Biochemist: What surface does this antibody Fv cover on the antibiotic biosynthesis monooxygenase from Mycoplasma anserisalpingitidis?

Structural biologist: A largely helical patch rich in charged side chains. All structures and binding effects here are computed, and none has been checked experimentally.

Biochemist: The target sequence is MELTFIIHYTGKNGDALKFAKEMTESGIVGRIRSKEGNLQYQYYESYDDKETIILIDRWKNQEALDLHHDSTELEEILKLRKKYNLSLKADKYIPDNQTITTKDQKFINV

The starting heavy (HC) and light (LC) chains are VH: QVQLKQSGPGLVQPSQSLSITCTVSGFSLSDNLIHWVRQSPGKGLEWLGVILSIGSKPYNTPFTSRLSINKDNSKSQVFFKMNSLQSNDTAIYYCARSEAGAGREIDYWGQGTLVTVSA VL: DILLTQSPVILSVSPGERVSFSCRASQSVYNFLHWYQQRTNGSPRLLIKYASQRVDGIPSRFSGSGSGTDFTLSINSVESEDIADYYCQQEYPSPYTFGAGTKLELK

Modelled complex:
Amino acid sequence: MELTFIIHYTGKNGDALKFAKEMTESGIVGRIRSKEGNLQYQYYESYDDKETIILIDRWKNQEALDLHHDSTELEEILKLRKKYNLSLKADKYIPDNQTITTKDQKFINV
Amino acid sequence: QVQLKQSGPGLVQPSQSLSITCTVSGFSLSDNLIHWVRQSPGKGLEWLGVILSIGSKPYNTPFTSRLSINKDNSKSQVFFKMNSLQSNDTAIYYCARSEAGAGREIDYWGQGTLVTVSA
Amino acid sequence: DILLTQSPVILSVSPGERVSFSCRASQSVYNFLHWYQQRTNGSPRLLIKYASQRVDGIPSRFSGSGSGTDFTLSINSVESEDIADYYCQQEYPSPYTFGAGTKLELK
Repeated sequence: MELTFIIHYTGKNGDALKFAKEMTESGIVGRIRSKEGNLQYQYYESYDDKETIILIDRWKNQEALDLHHDSTELEEILKLRKKYNLSLKADKYIPDNQTITTKDQKFINV
Repeated sequence: QVQLKQSGPGLVQPSQSLSITCTVSGFSLSDNLIHWVRQSPGKGLEWLGVILSIGSKPYNTPFTSRLSINKDNSKSQVFFKMNSLQSNDTAIYYCARSEAGAGREIDYWGQGTLVTVSA
Repeated sequence: DILLTQSPVILSVSPGERVSFSCRASQSVYNFLHWYQQRTNGSPRLLIKYASQRVDGIPSRFSGSGSGTDFTLSINSVESEDIADYYCQQEYPSPYTFGAGTKLELK
């Protein structure tokens, strides 16, 4: 079963953005995206809170995520998270798998 | 047009310091990484380190005690300093760019600076 | 540190011939491997990124393949401007390392 996490990283003095840049520029993001079973690993800036960076983190199943959690990349993530003194809020989602309703489809198609 | 232009002395006395300035144009140092690589007949191409867009500076381990990379974003300049040079440090030294995105390929290189460490 | 072994040391060919350059890594580097061209008195020039992705502006006669430990750069019809040294480089694990190169020369 596919898993999606929406993770809010919040720091001070632009530290969440610096964290996302260092994650990317150190090659960690590229390596995560290349792992078997990673479907998405993507940072977004929060329009309403300049101190918050949002990560969308999608995996094809729990096994793929568990292998990632045992990897050197996780150790590097935790080290950078500590370096930038970030707080974190994570929400886990699974796919609905239901067909988009005719009402919603009209909204999307316009 | 992306360009990296290097300056600095070519002849260095043993045990002295090497300083090279890499002046960039066509891109911002706030959105790009600058690597340093040297090329010698004995060891070929060697990666020395990189300065990230945010200023972090991962160095190749054998060089950590004598290498210093700094930059000035407003001047579009990256400064390479290496201390305690010996004859086996004779090489062509390059600065080179990677974009700040997730790809880590090194896409543009400076012209190189030949550094000769006299005996 | 990852050792990249390039073979052969020298390739001697006639114009129009197909050539292949070999790069072998001492352990898996996945697809984190890049190829560079260096002409005499020039700086390295990126040709292929991530094993097989040709960089914009590189002629279509250049191609790359492989993953893990065995990688190949190919020129399907050598031109005189291709006379150069060719290097492979890996980006993971740290530090970045380069092969010793293969020299392409004309017969």

Numbering runs sequentially along each chain, and residues without HC or LC belong to the target. HC L33 packs against E25, while HC R104 touches E25 and G27 and hydrogen-bonds to the E25 backbone. Do HC L33->R and HC R104->H damage the interface?

Structural biologist: Yes, predicted binding suffers greatly. No reliable pose emerges. Arginine may crowd the space beside E25, but either replacement could be responsible.

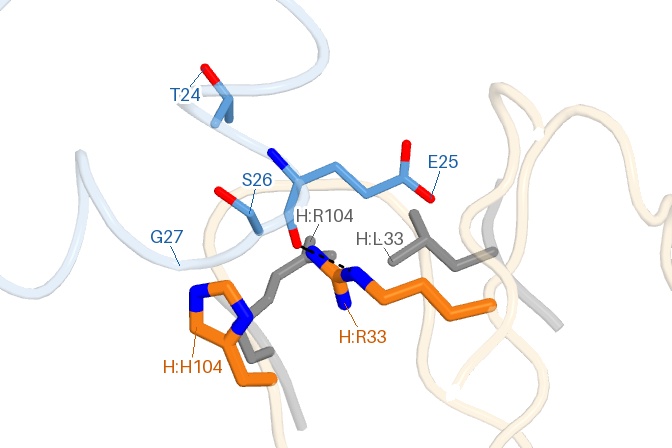
HC L33->R and HC R104->H near E25 and G27, with old side chains gray, new ones orange and target residues blue. In every panel, a dashed line is a polar contact in that particular model; the text follows the consensus of the predictions, so the two can differ.

Biochemist: How does a variant with HC P58->Y and LC Y92->F rank? The proline has no steady contact, and the tyrosine rests on R31.

Structural biologist: Above the start in predicted binding, so both carry forward. HC Y58 hydrogen-bonds to E22 and packs against E22 and S26, while LC F92 touches R31 and S34. Neighboring contacts shift, and HC R104 loses its backbone bond. The tyrosine's new reach plausibly helps, though neither replacement is isolated.

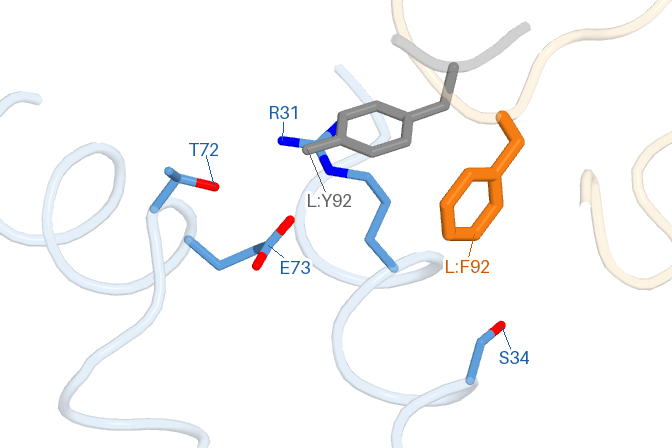
LC Y92->F beside R31 and S34.

Biochemist: Are HC A100->G and HC R104->M worth keeping? Both original residues touch E25, and the arginine also meets G27.

Structural biologist: Not especially; predicted binding barely changes. Glycine only grazes E25, while methionine packs against it, suggesting the arginine's charge is dispensable.

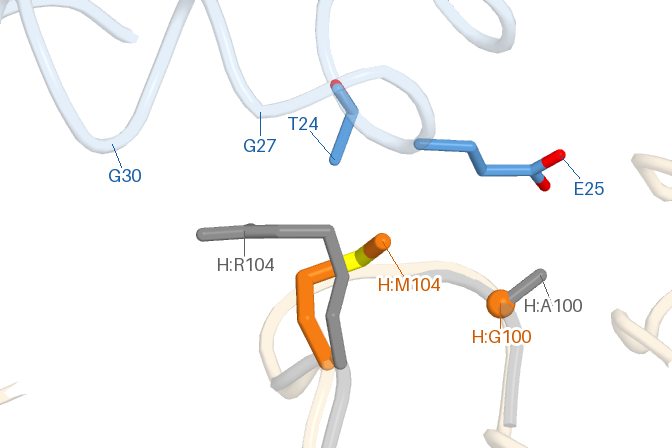
HC A100->G and HC R104->M near E25 and G27.

Biochemist: HC L52 lies against E22 and E25, and HC Y58 bonds to E22 and touches S26. Do HC L52->M and HC Y58->D hurt?

Structural biologist: Yes, binding likely suffers. Methionine contacts E25 and S26, and aspartate holds no steady contact. Both let go of E22, whose charge may also repel the aspartate.

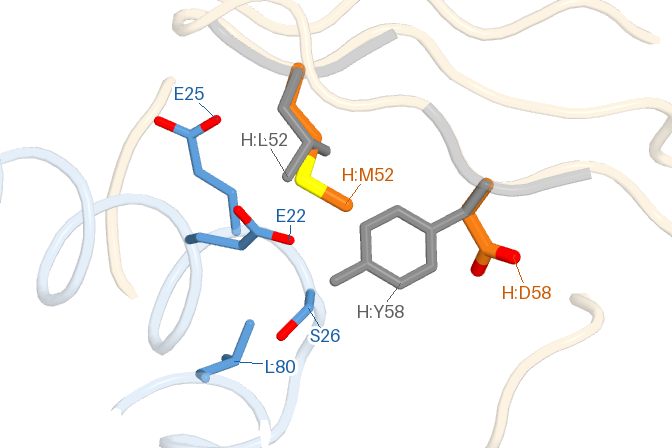
HC L52->M and HC Y58->D near E22, E25 and S26.

Biochemist: Where do HC R104->Q and LC F32->Y rank? The arginine touches E25 and G27, the phenylalanine G30.

Structural biologist: Level with the best design so far in predicted binding, so they are set aside. Glutamine keeps only E25. Tyrosine adds hydrogen bonds to S34 and the G30 backbone, which may merely repay the cost of displacing water.

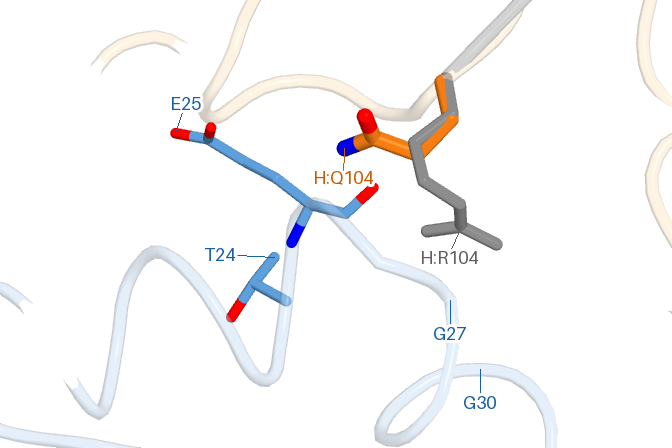
HC R104->Q near E25 and G27.

Biochemist: Would you adopt HC L52->I and HC Y58->F, where leucine touches E22 and E25 and tyrosine bonds to E22?

Structural biologist: No, predicted binding declines sharply. Both keep their packing partners, but the hydroxyl's bond to E22 disappears. HC I54 also loses E22, and HC S56 loses a hydrogen bond to K83. The missing hydroxyl or isoleucine's different branching may unsettle the loop.

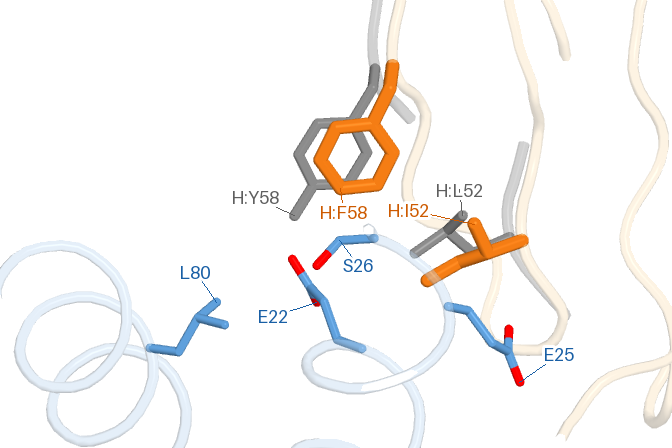
HC L52->I and HC Y58->F near E22, E25 and S26.

Biochemist: HC A100 touches E25, and HC R104 touches E25 and G27. Do HC A100->D and HC R104->L damage the interface?

Structural biologist: No, binding likely holds, without a gain to carry forward. Aspartate forms a salt bridge with K21 but sits near the like-charged E25, so the effects may cancel. Leucine still packs against E25.

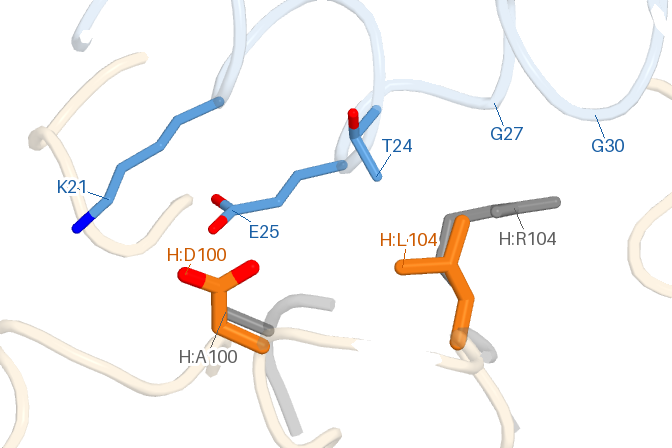
HC A100->D and HC R104->L near K21, E25 and G27.

Biochemist: How do HC I54->W and HC A100->G compare? The isoleucine spans K18, K21 and E22, and the alanine meets E25.

Structural biologist: They fall below the best design so far in predicted binding. Tryptophan covers L17, K18 and K21 but leaves E22, and glycine hardly reaches E25. Glycine was tolerated in an earlier pair, so the bulky ring is the likelier cause.

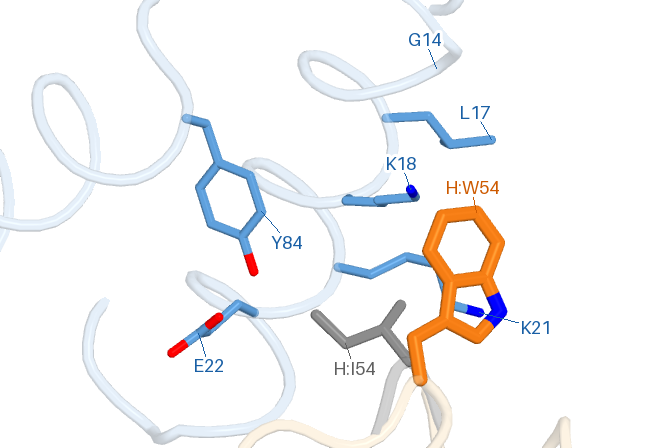
HC I54->W among L17, K18, K21 and E22.

Biochemist: Are HC L33->V and LC P93->Y worth keeping? The leucine touches E25, and the proline has no steady partner.

Structural biologist: Yes, predicted binding improves, and both stay. Valine still touches E25, and tyrosine finds no steady partner either, so the contacts don't explain the gain.

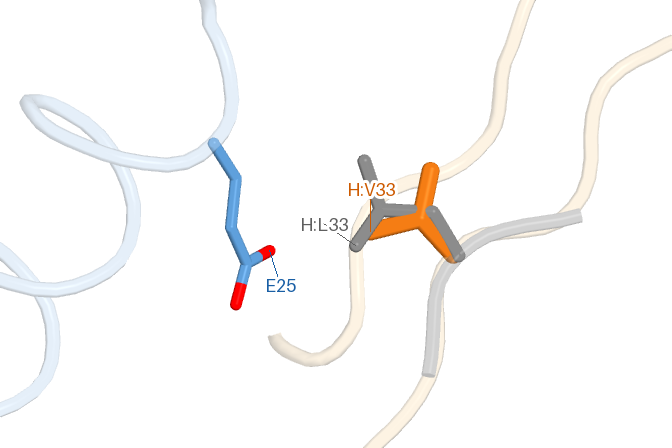
HC L33->V beside E25.

Biochemist: Do HC L52->F and HC Y58->E weaken things? The leucine meets E22 and E25, while the tyrosine bonds to E22 and touches S26.

Structural biologist: Yes, binding likely suffers. Phenylalanine settles on E25 and S26, and glutamate makes no lasting contact. As with the aspartate variant, losing E22 and placing an acid nearby may both cost something.

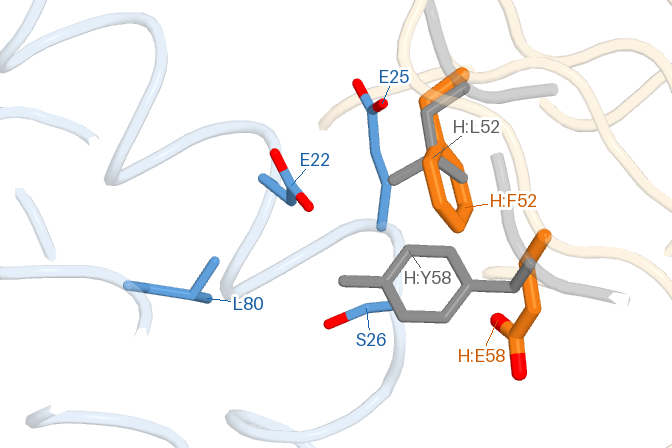
HC L52->F and HC Y58->E near E22, E25 and S26.

Biochemist: HC S56 hydrogen-bonds to E22 and K83, and HC L52 packs against E22 and E25. Where do HC L52->Q and HC S56->R rank?

Structural biologist: Far below the best design so far, with no convincing binding arrangement predicted. Arginine may be too long for serine's place and repel K83, while glutamine gives up hydrophobic packing.

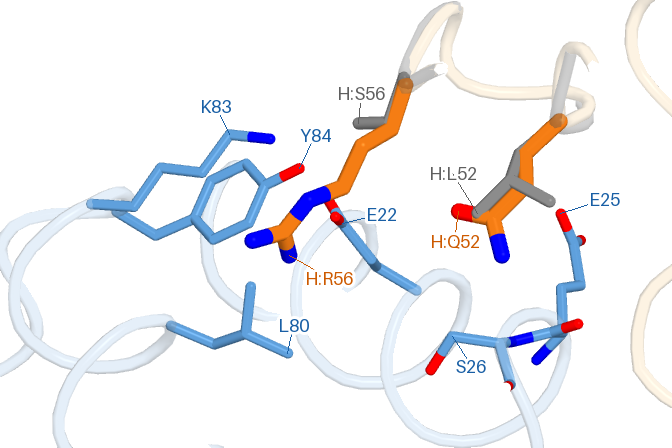
HC L52->Q and HC S56->R, overlaid on the earlier pose, near E22, E25 and K83.

Biochemist: Would you keep HC I54->W and HC S56->K? The isoleucine covers K18, K21 and E22, and the serine links E22 with K83.

Structural biologist: No, predicted binding drops steeply, and the pose is uncertain. Tryptophan still allowed a pose earlier, which casts suspicion on a long, positive lysine beside K83.

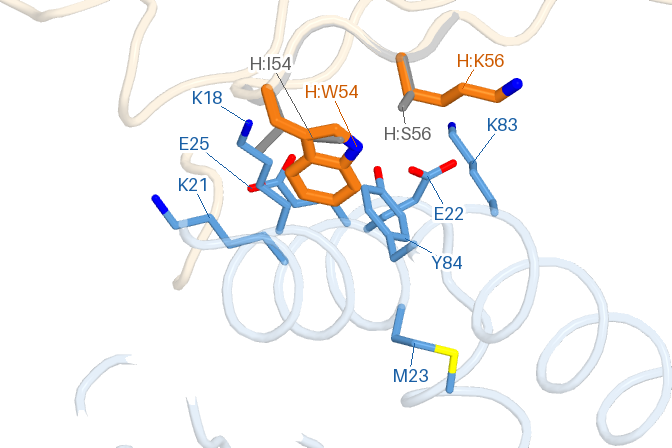
HC I54->W and HC S56->K, overlaid on the earlier pose, near K21, E22 and K83.

Biochemist: Do HC L52->H and LC F92->E damage the interface? The leucine contacts E22 and E25, the phenylalanine R31 and S34.

Structural biologist: Yes, binding likely suffers severely, with no dependable pose. Glutamate might seem a match for R31, but this pair removes hydrophobic packing from both chains, and their effects can't be separated.

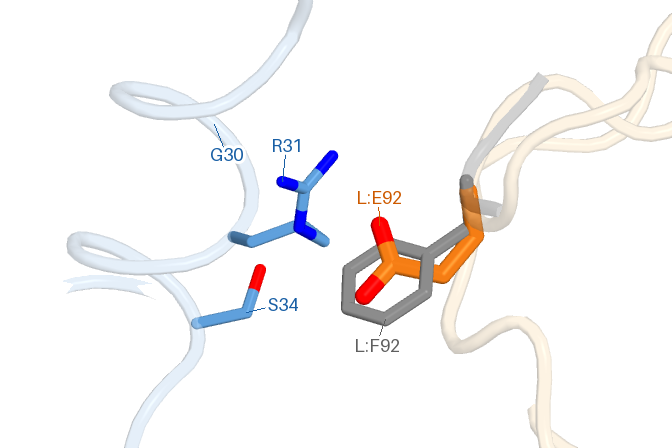
LC F92->E, overlaid on the earlier pose, near G30, R31 and S34.

Biochemist: How do HC I54->Y and LC F32->Y rank? The isoleucine touches K18, K21 and E22, the phenylalanine G30.

Structural biologist: Below the best design so far in predicted binding. LC Y32 bonds to the G30 backbone, while HC Y54 keeps K18 and K21 but loses E22. LC Y32 was tolerated before, so a large ring at HC 54 again looks the poorer fit.

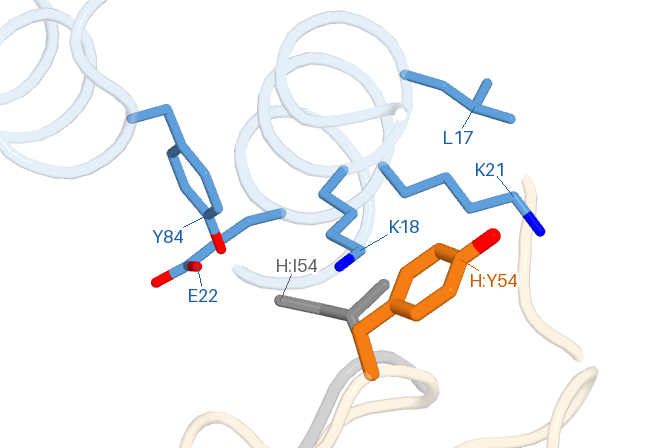
HC I54->Y near K18, K21 and E22.

Biochemist: Are HC R104->M and LC S94->Q worth adopting? The arginine now touches only G27, and the serine has no steady contact.

Structural biologist: Yes, predicted binding improves, so both are kept. Methionine packs against E25, glutamine just brushes S26, and LC F92 loses S34. The E25 packing may help, but methionine brought no gain alongside HC A100->G, so the credit is uncertain.

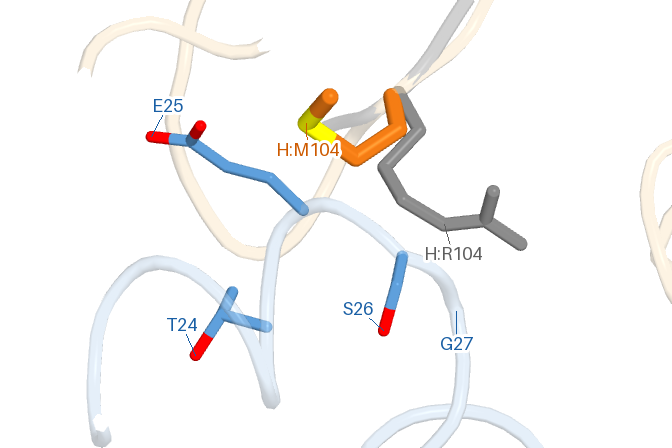
HC R104->M near E25 and G27.

Biochemist: Which design is best overall?

Structural biologist: That one, predicted to bind far better than the start, with a confidently modeled interface. It carries HC L33->V, HC P58->Y, HC R104->M, LC Y92->F, LC P93->Y and LC S94->Q. Its sequences are VH: QVQLKQSGPGLVQPSQSLSITCTVSGFSLSDNVIHWVRQSPGKGLEWLGVILSIGSKYYNTPFTSRLSINKDNSKSQVFFKMNSLQSNDTAIYYCARSEAGAGMEIDYWGQGTLVTVSA VL: DILLTQSPVILSVSPGERVSFSCRASQSVYNFLHWYQQRTNGSPRLLIKYASQRVDGIPSRFSGSGSGTDFTLSINSVESEDIADYYCQQEFYQPYTFGAGTKLELK

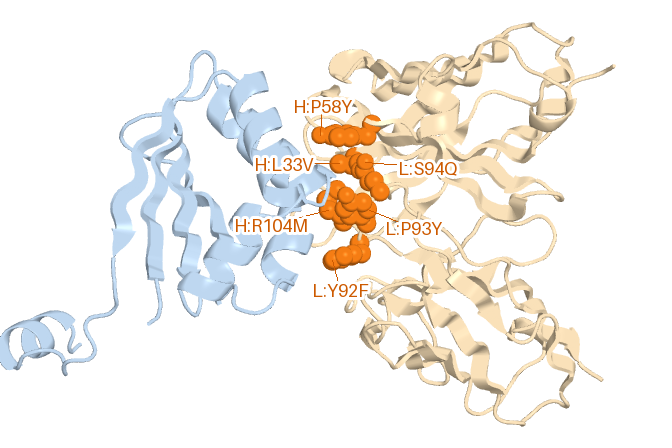
The final complex, with the target pale blue, the binder pale orange and side chains differing from the start as orange spheres.

Biochemist: What does this target want from a binder?

Structural biologist: The predictions favor nonpolar packing around its charged side chains, with a few well-placed hydroxyls. E25 is surrounded by HC V33, HC L52, HC A100 and HC M104, and hydrogen-bonds to HC S53. E22 takes hydrogen bonds from HC Y58 and HC S56, the serine also reaching K83. HC I54 covers K18 and K21. Aromatic rings suit the remaining stretch: LC Y30 on S34, LC F32 on G30, and LC F92 and now LC Y93 on R31.

HC 100 and HC 104 tolerate some variety. Although every replacement came in a pair, the predictions argue against changing HC L52, putting large rings at HC 54 or long basic side chains at HC 56, and trading HC Y58 for an acid or phenylalanine.